# Designing a minibinder against ClpS

ClpS is a bacterial adapter protein that delivers substrates to the ATP-dependent Clp protease.

Target sequence: MSNEISRVKSPAVIQQKAAEKLKLPKRFKVLLLNDDYTPMDFVIIVLQKYFFKEYSQAVKIMLDVHQKGRAICGVYTRDIAETKVALVNDFAKQHEHPLLCKMEESDIN

The site considered here was a mostly helical surface, with hydrophobic side chains bordered by polar and charged ones. The binder was a helical miniprotein of 78 residues.

Starting sequence: MSKKERDRYRNWRLLRLIEKFLKKMNISVLEELLRSFREDRKELRKRKDYKALRGIDYIYKLILKVYKEKVKKERRKQ

Here is the predicted structure of the unmutated complex.
Amino acid sequence: MSNEISRVKSPAVIQQKAAEKLKLPKRFKVLLLNDDYTPMDFVIIVLQKYFFKEYSQAVKIMLDVHQKGRAICGVYTRDIAETKVALVNDFAKQHEHPLLCKMEESDIN
Amino acid sequence: MSKKERDRYRNWRLLRLIEKFLKKMNISVLEELLRSFREDRKELRKRKDYKALRGIDYIYKLILKVYKEKVKKERRKQ
């Protein structure tokens, strides 16, 4: 009745090795996810306050979130992206909105 | 009601909510939105991504509708 779990290299170890080989700082996309409850005005406030978007740019990204289900708010190094994700999620929680901010590794082209 | 009909109804309700929001915006913001969505449409045409192009057209047409209504209202005030 025991579960056997095979040992695998952790994703963090694999990711660290790739970064060392490339010698380039990794970039991360910061995204907002659509939900049915967060007011449109609140999303715009977040985009202006934490991503420094001008009003028209913020409205455009908010509409992209609705149309596409998610939209990129900016691309940053890991430490900056982690900080923005935490700040946005804490801000949304403080105002009792379910808005969710996430980060994903960006492709280097 | 079929799944297809439920998805259409939900999308129609969402577009109505977006329309009410857009009606709060001044003409200059609507013009900037139209320009921005036109650039997206141009890029999607280049890539021949016609599915995404159809998806964006609903929002573009809605912005254009609200813009035209606001321009018409501004003329009547003069």

Binder helix 1 lay against target Met40, Ile44, Met62 and Leu63. Helix 2 ran past target Tyr55, Ser56, Val59 and Lys60, while helix 3 reached target Gln67.

All structures and binding effects described here were computed, and none is an experimental finding. Each mutant was compared with the template, meaning the best design at that point.

## p.Leu17Lys

Binder Leu17, in helix 1, only grazed target Met40. Lysine, when placed in the template, left predicted binding where it was. It brushed target Asp36 and Met40, probably too lightly to matter, and leucine was retained.

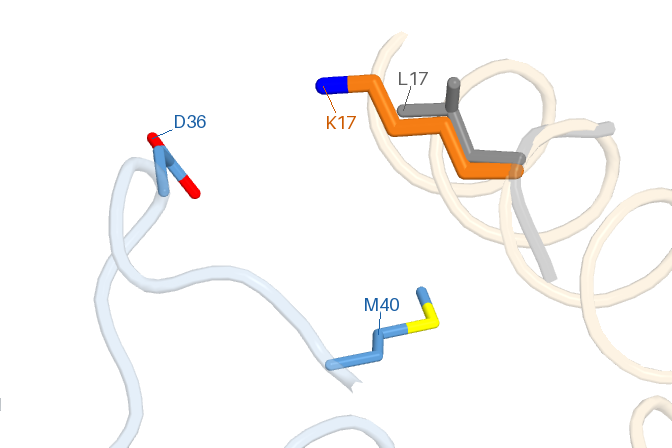
The p.Leu17Lys substitution, with the old side chain gray, the new one orange, and target Asp36 and Met40 blue. These views use one predicted model apiece and draw its polar contacts as dashes; the discussion ignores those that don't recur across predictions.

## p.Leu14Gln

Binder Leu14, also in helix 1, made marginal contact with target His66. The mutant was predicted to be a better binder than the template, and replaced it. Glutamine hydrogen-bonded to target Asp36 and His66, suggesting that an amide suited this polar edge better than a hydrocarbon did.

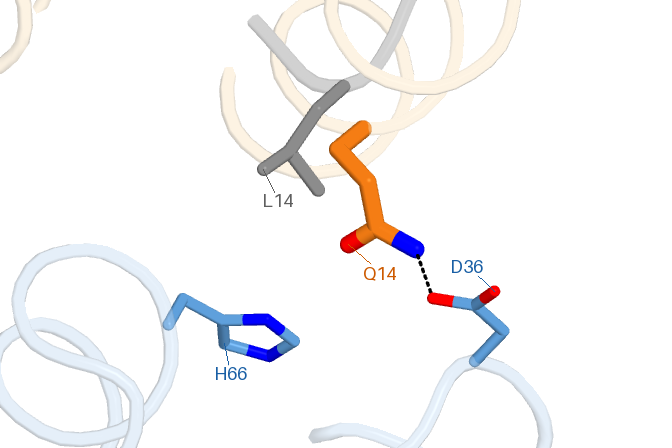
The p.Leu14Gln substitution with target Asp36 and His66.

## p.Leu17Lys with Gln14

In the new template, binder Leu17 still grazed target Met40. The change to lysine was neutral for modelled binding and was not kept. Its contacts with target Asp36 and Met40 remained faint.

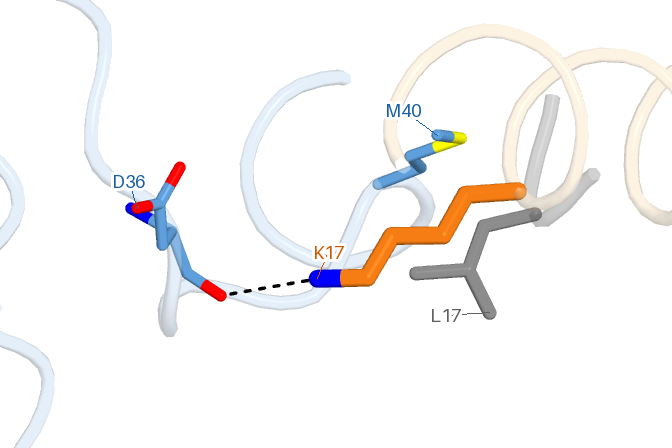
The p.Leu17Lys substitution with target Asp36 and Met40.

## p.Ile18Met/p.Ser28Pro/p.Gly55Ala

Binder Ile18 (helix 1) rested against target Met40, Leu63 and His66. Binder Ser28 (helix 2) had no stable partner, and the backbone of Gly55 (helix 3) hydrogen-bonded to target Gln67. Together, the substitutions shifted predicted binding unfavorably and were dropped.

Methionine lost the contact with target Met40, alanine preserved the backbone bond, and proline stayed off the interface. Altered packing or proline's backbone constraints may have been responsible, but this mutant could not separate them.

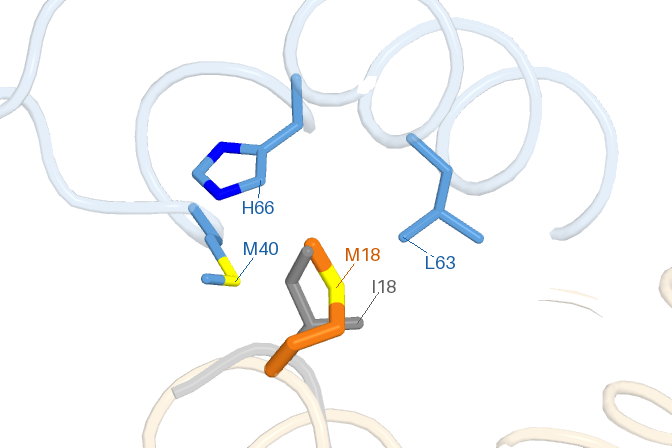
The p.Ile18Met substitution with target Met40, Leu63 and His66.

## p.Asp40Glu

Binder Asp40, in helix 2, formed a salt bridge with target Lys60 while lying near the similarly charged target Asp64. The mutant was computed to bind as well as the template, which stayed in place. Glutamate kept the bridge and added one to target Lys68, but remained near target Asp64. Exposed salt bridges often contribute little, which may explain the tie.

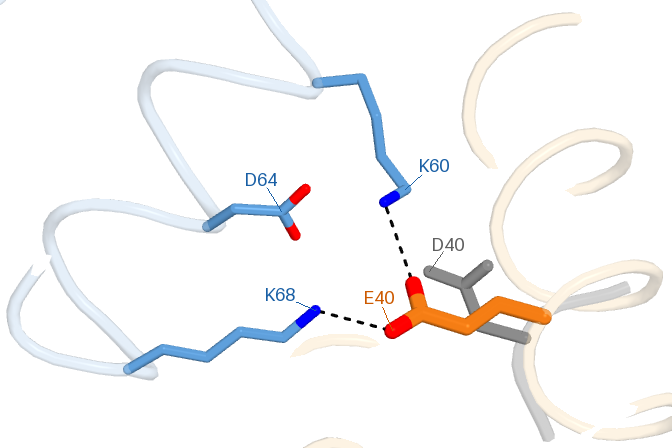
The p.Asp40Glu substitution with target Lys60, Asp64 and Lys68.

## p.Phe37Asp

Binder Phe37, in helix 2, lay against target Lys60 and Leu63. The substitution severely hurt predicted binding and was discarded. Aspartate made no lasting contact, presumably because a short, charged group could not replace a ring covering leucine and the hydrocarbon stem of lysine.

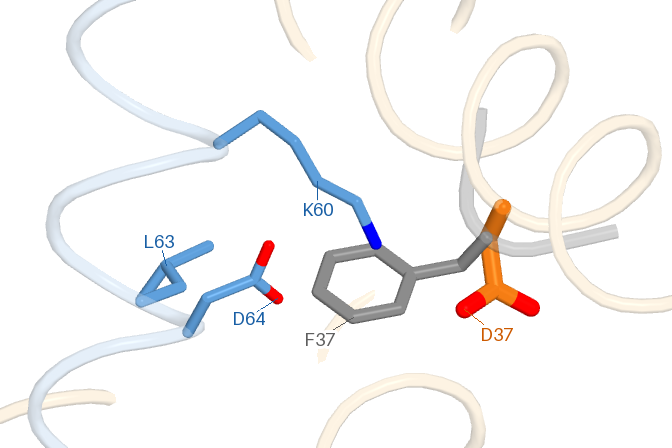
The p.Phe37Asp substitution with target Lys60, Leu63 and Asp64.

## p.Asp40His

Binder Asp40 was still paired with target Lys60. Histidine shifted predicted binding very unfavorably, so aspartate stayed. The mutant could not be placed reliably on the target, leaving no contacts to interpret. Since glutamate had been tolerated, the negative charge probably mattered.

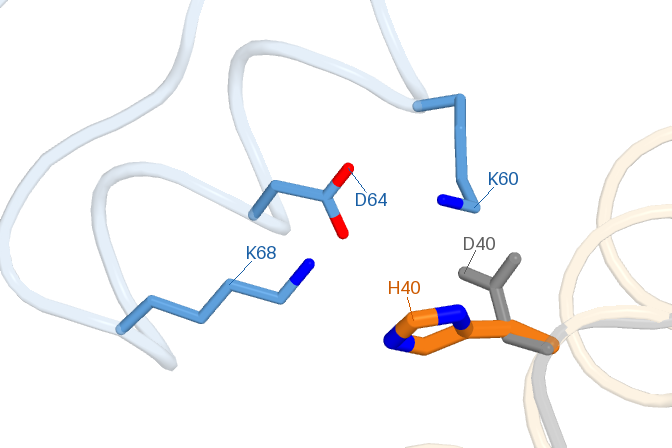
The p.Asp40His mutant laid onto the earlier design's pose, with target Lys60, Asp64 and Lys68.

## p.Met25Leu

Binder Met25, in the loop between helices 1 and 2, contacted target Val59. The mutant was a better predicted binder and became the template. Leucine settled against target Tyr55 instead, where its branched, less flexible side chain may have fitted the aromatic ring well.

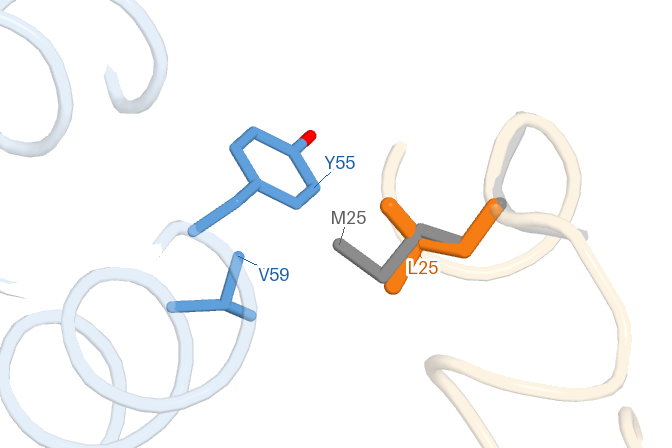
The p.Met25Leu substitution with target Tyr55 and Val59.

## p.Leu17Lys with Leu25

Binder Leu17 continued to skim target Met40. Lysine was neutral for predicted binding and was not adopted. It again only brushed target Asp36 and Met40, consistent with a peripheral position.

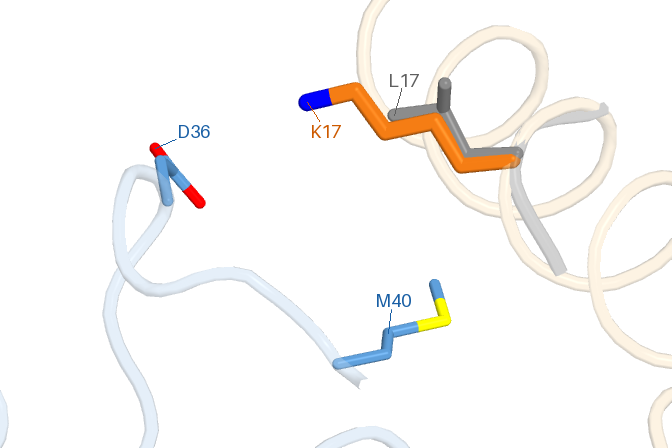
The p.Leu17Lys substitution beside target Asp36 and Met40.

## p.Arg10Ile/p.Ile59Val/p.Lys61Gln

Binder Arg10, in helix 1, formed a salt bridge with target Asp36. In binder helix 3, Ile59 lightly touched target Leu63 and Gln67, while Lys61 had no regular partner. The combination shifted modelled binding unfavorably and was set aside.

Valine leaned on target Gln67, but neither Ile10 nor Gln61 engaged the target. The lost salt bridge was a plausible cause, although it was not tested alone.

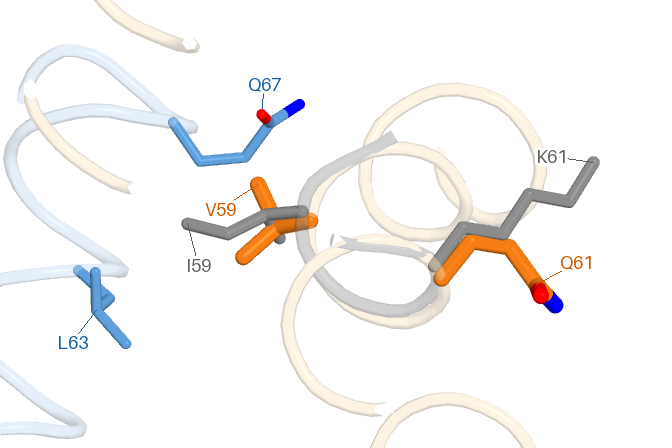
The p.Ile59Val/p.Lys61Gln substitutions with target Leu63 and Gln67.

## p.Leu33Asn/p.Ser36Ala/p.Phe37Arg

Along binder helix 2, Leu33, Ser36 and Phe37 all contacted target Lys60. The leucine and phenylalanine also covered target Leu63, and the leucine reached target Val59. The mutant was predicted to be a far worse binder than the template and was rejected.

The binder adopted a different pose. Asparagine hydrogen-bonded to the backbone of target Val75 and Thr77, alanine met target Tyr76 and Ile80, and arginine formed a salt bridge with target Asp79. Replacing hydrophobic anchors with polar groups had probably undone the original interface, and the new contacts did not compensate.

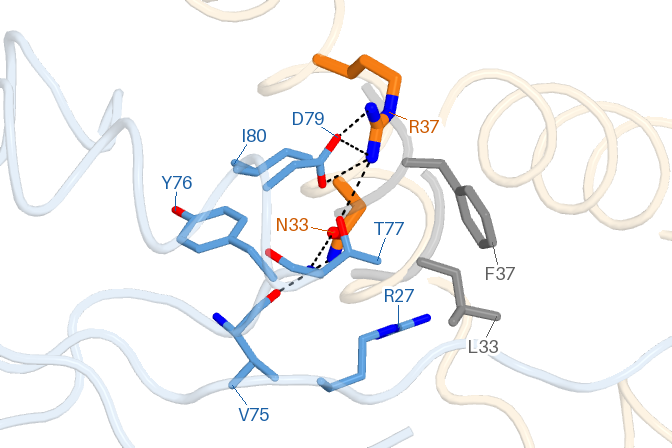
The p.Leu33Asn/p.Phe37Arg substitutions, with the old binder laid onto the new pose, beside target Arg27, Val75, Tyr76, Thr77, Asp79 and Ile80.

## p.Leu25Ala

Binder Leu25 rested on target Tyr55. Shortening it to alanine hurt predicted binding, so leucine remained. Alanine lost hold of the target, although binder Ile18 gained contact with target Leu63. The loop apparently needed enough hydrophobic reach to meet the tyrosine.

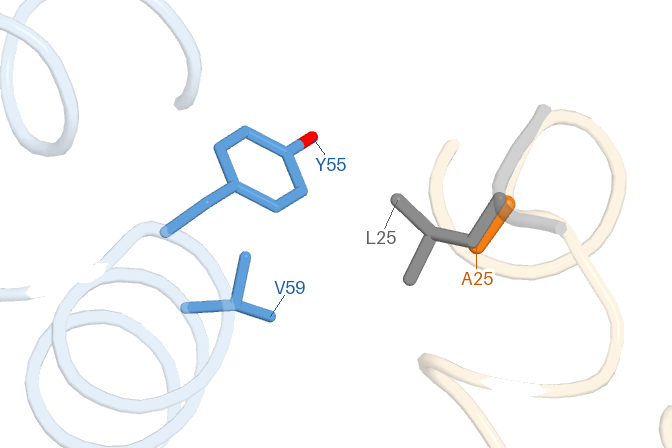
The p.Leu25Ala substitution with target Tyr55 and Val59.

## p.Ile18Val

Binder Ile18 now contacted target Met40 and His66. Valine left computed binding where it was and was not carried forward. It kept only the contact with target Met40, suggesting that packing against the histidine was dispensable.

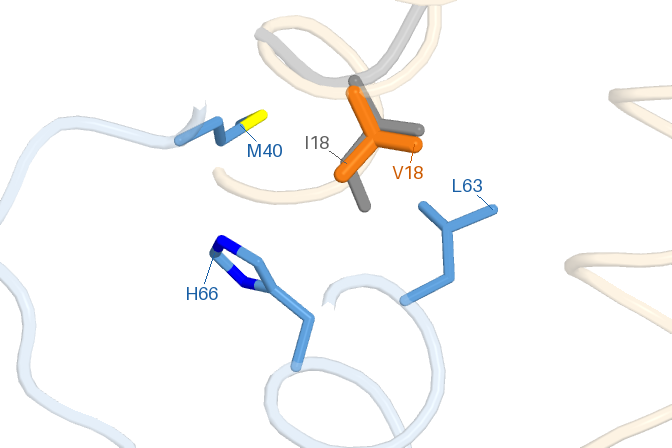
The p.Ile18Val substitution with target Met40, Leu63 and His66.

## p.Phe21Leu

Binder Phe21, in helix 1, nestled among target Met40, Ile44, Val59 and Met62. The mutant was a far worse predicted binder, and the template stood. Leucine reached only target Met62, while binder Ile18 picked up target Leu63. Hydrophobicity alone seemed insufficient, as this patch probably required the breadth of the ring.

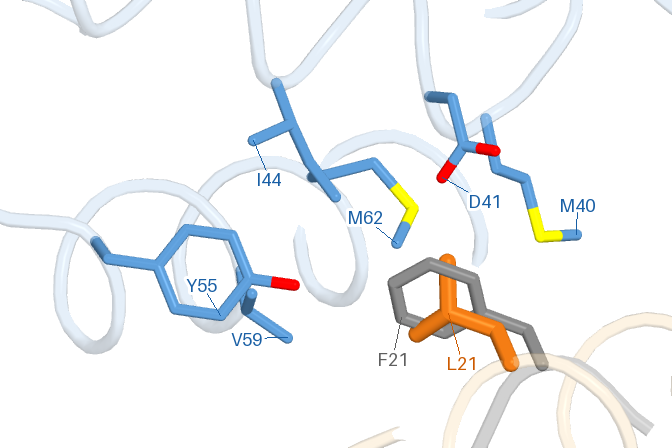
The p.Phe21Leu substitution with target Met40, Asp41, Ile44, Tyr55, Val59 and Met62.

## p.Lys3Glu/p.Ser36Ala/p.Ile56Thr

Binder Lys3 (helix 1) had no persistent target contact, Ser36 (helix 2) lay against target Lys60, and Ile56 (helix 3) grazed target Gln67. The combination helped predicted binding, and all three substitutions entered the template.

Each new residue had essentially its predecessor's contacts, so these did not explain the gain, and no single substitution could be credited.

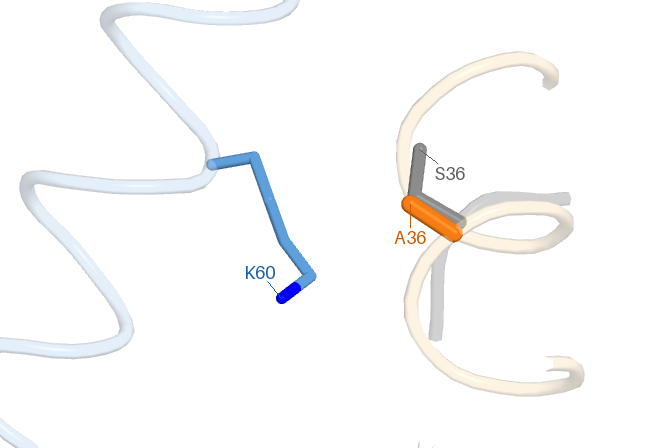
The p.Ser36Ala substitution with target Lys60.

## p.Ile18Met

Binder Ile18 still touched target Met40 and His66. Methionine left predicted binding unchanged, so isoleucine stayed. It preserved both contacts and added target Leu63, again suggesting a tolerant hydrophobic position. The earlier loss with p.Ile18Met/p.Ser28Pro/p.Gly55Ala may therefore have reflected the accompanying substitutions or the different template.

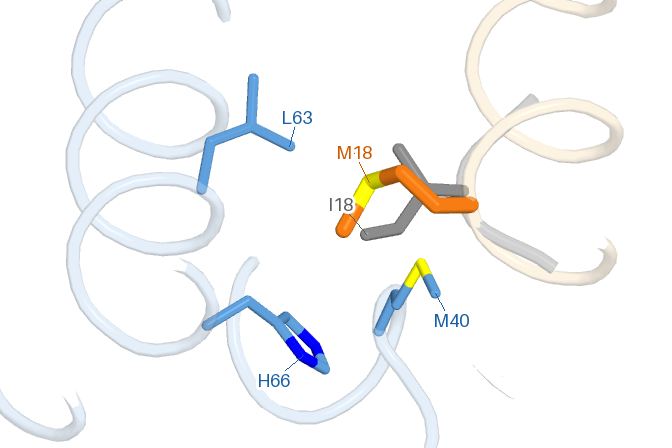
The p.Ile18Met substitution beside target Met40, Leu63 and His66.

## p.Leu17Lys with Glu3, Ala36 and Thr56

Binder Leu17 remained in slight contact with target Met40. The mutant was modelled to be as good a binder as the template and was not kept. Lysine now hydrogen-bonded to the backbone of target Asp36, perhaps merely replacing a bond to water.

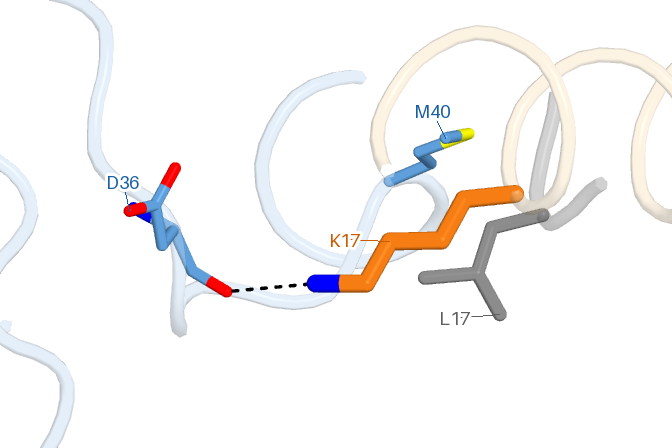
The p.Leu17Lys substitution near target Asp36 and Met40.

## p.Gln14Glu/p.Ile18Arg/p.Leu33Ile

In this template, binder Gln14 only brushed target Asp36 and His66. Binder Ile18 contacted target Met40 and His66, and binder Leu33 covered target Val59, Lys60 and Leu63. The combination greatly hurt predicted binding and was discarded.

Glutamate put a negative charge near target Asp36, arginine brought a charged side chain against target Met40, and isoleucine retained only target Val59. Repulsion, the cost of burying charge and lost packing could each have contributed.

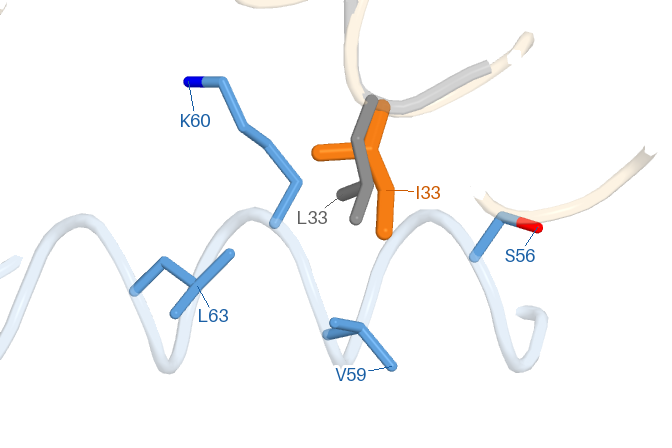
The p.Leu33Ile substitution with target Ser56, Val59, Lys60 and Leu63.

## The resulting design

The best design carried p.Lys3Glu/p.Leu14Gln/p.Met25Leu/p.Ser36Ala/p.Ile56Thr. It was predicted to bind far better than the starting design, with a confidently modelled interface.

Final sequence: MSEKERDRYRNWRQLRLIEKFLKKLNISVLEELLRAFREDRKELRKRKDYKALRGTDYIYKLILKVYKEKVKKERRKQ

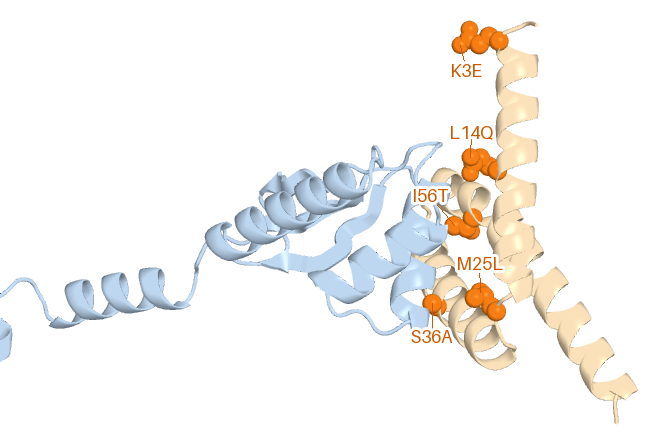
The whole final complex, with the target pale blue, the binder pale orange, and side chains that differ from the start as orange spheres.

## What ClpS asked of a binder

The predictions favored a hydrophobic center: an aromatic ring at binder position 21 against target Met40, Ile44, Val59 and Met62, with binder Phe37 and Leu33 over target Lys60 and Leu63. The evidence for Leu33 came only from its contacts and from combined substitutions. At binder position 25, leucine facing target Tyr55 outperformed methionine and alanine, whereas position 18 accepted isoleucine, valine or methionine.

Around that center, the predictions favored an acidic residue at binder position 40, near target Lys60, and glutamine over leucine at position 14, although its hydrogen bonds did not persist. Binder position 17 took leucine or lysine equally well. Hydrogen bonds from binder Glu32 to target Ser56 and from the binder's Gly55 backbone to target Gln67 were present, but their importance was not isolated.

The changes to avoid, by these predictions, were shrinking binder Phe21 or Leu25, removing the negative charge at position 40, and placing polar or charged side chains on the hydrophobic face of helix 2.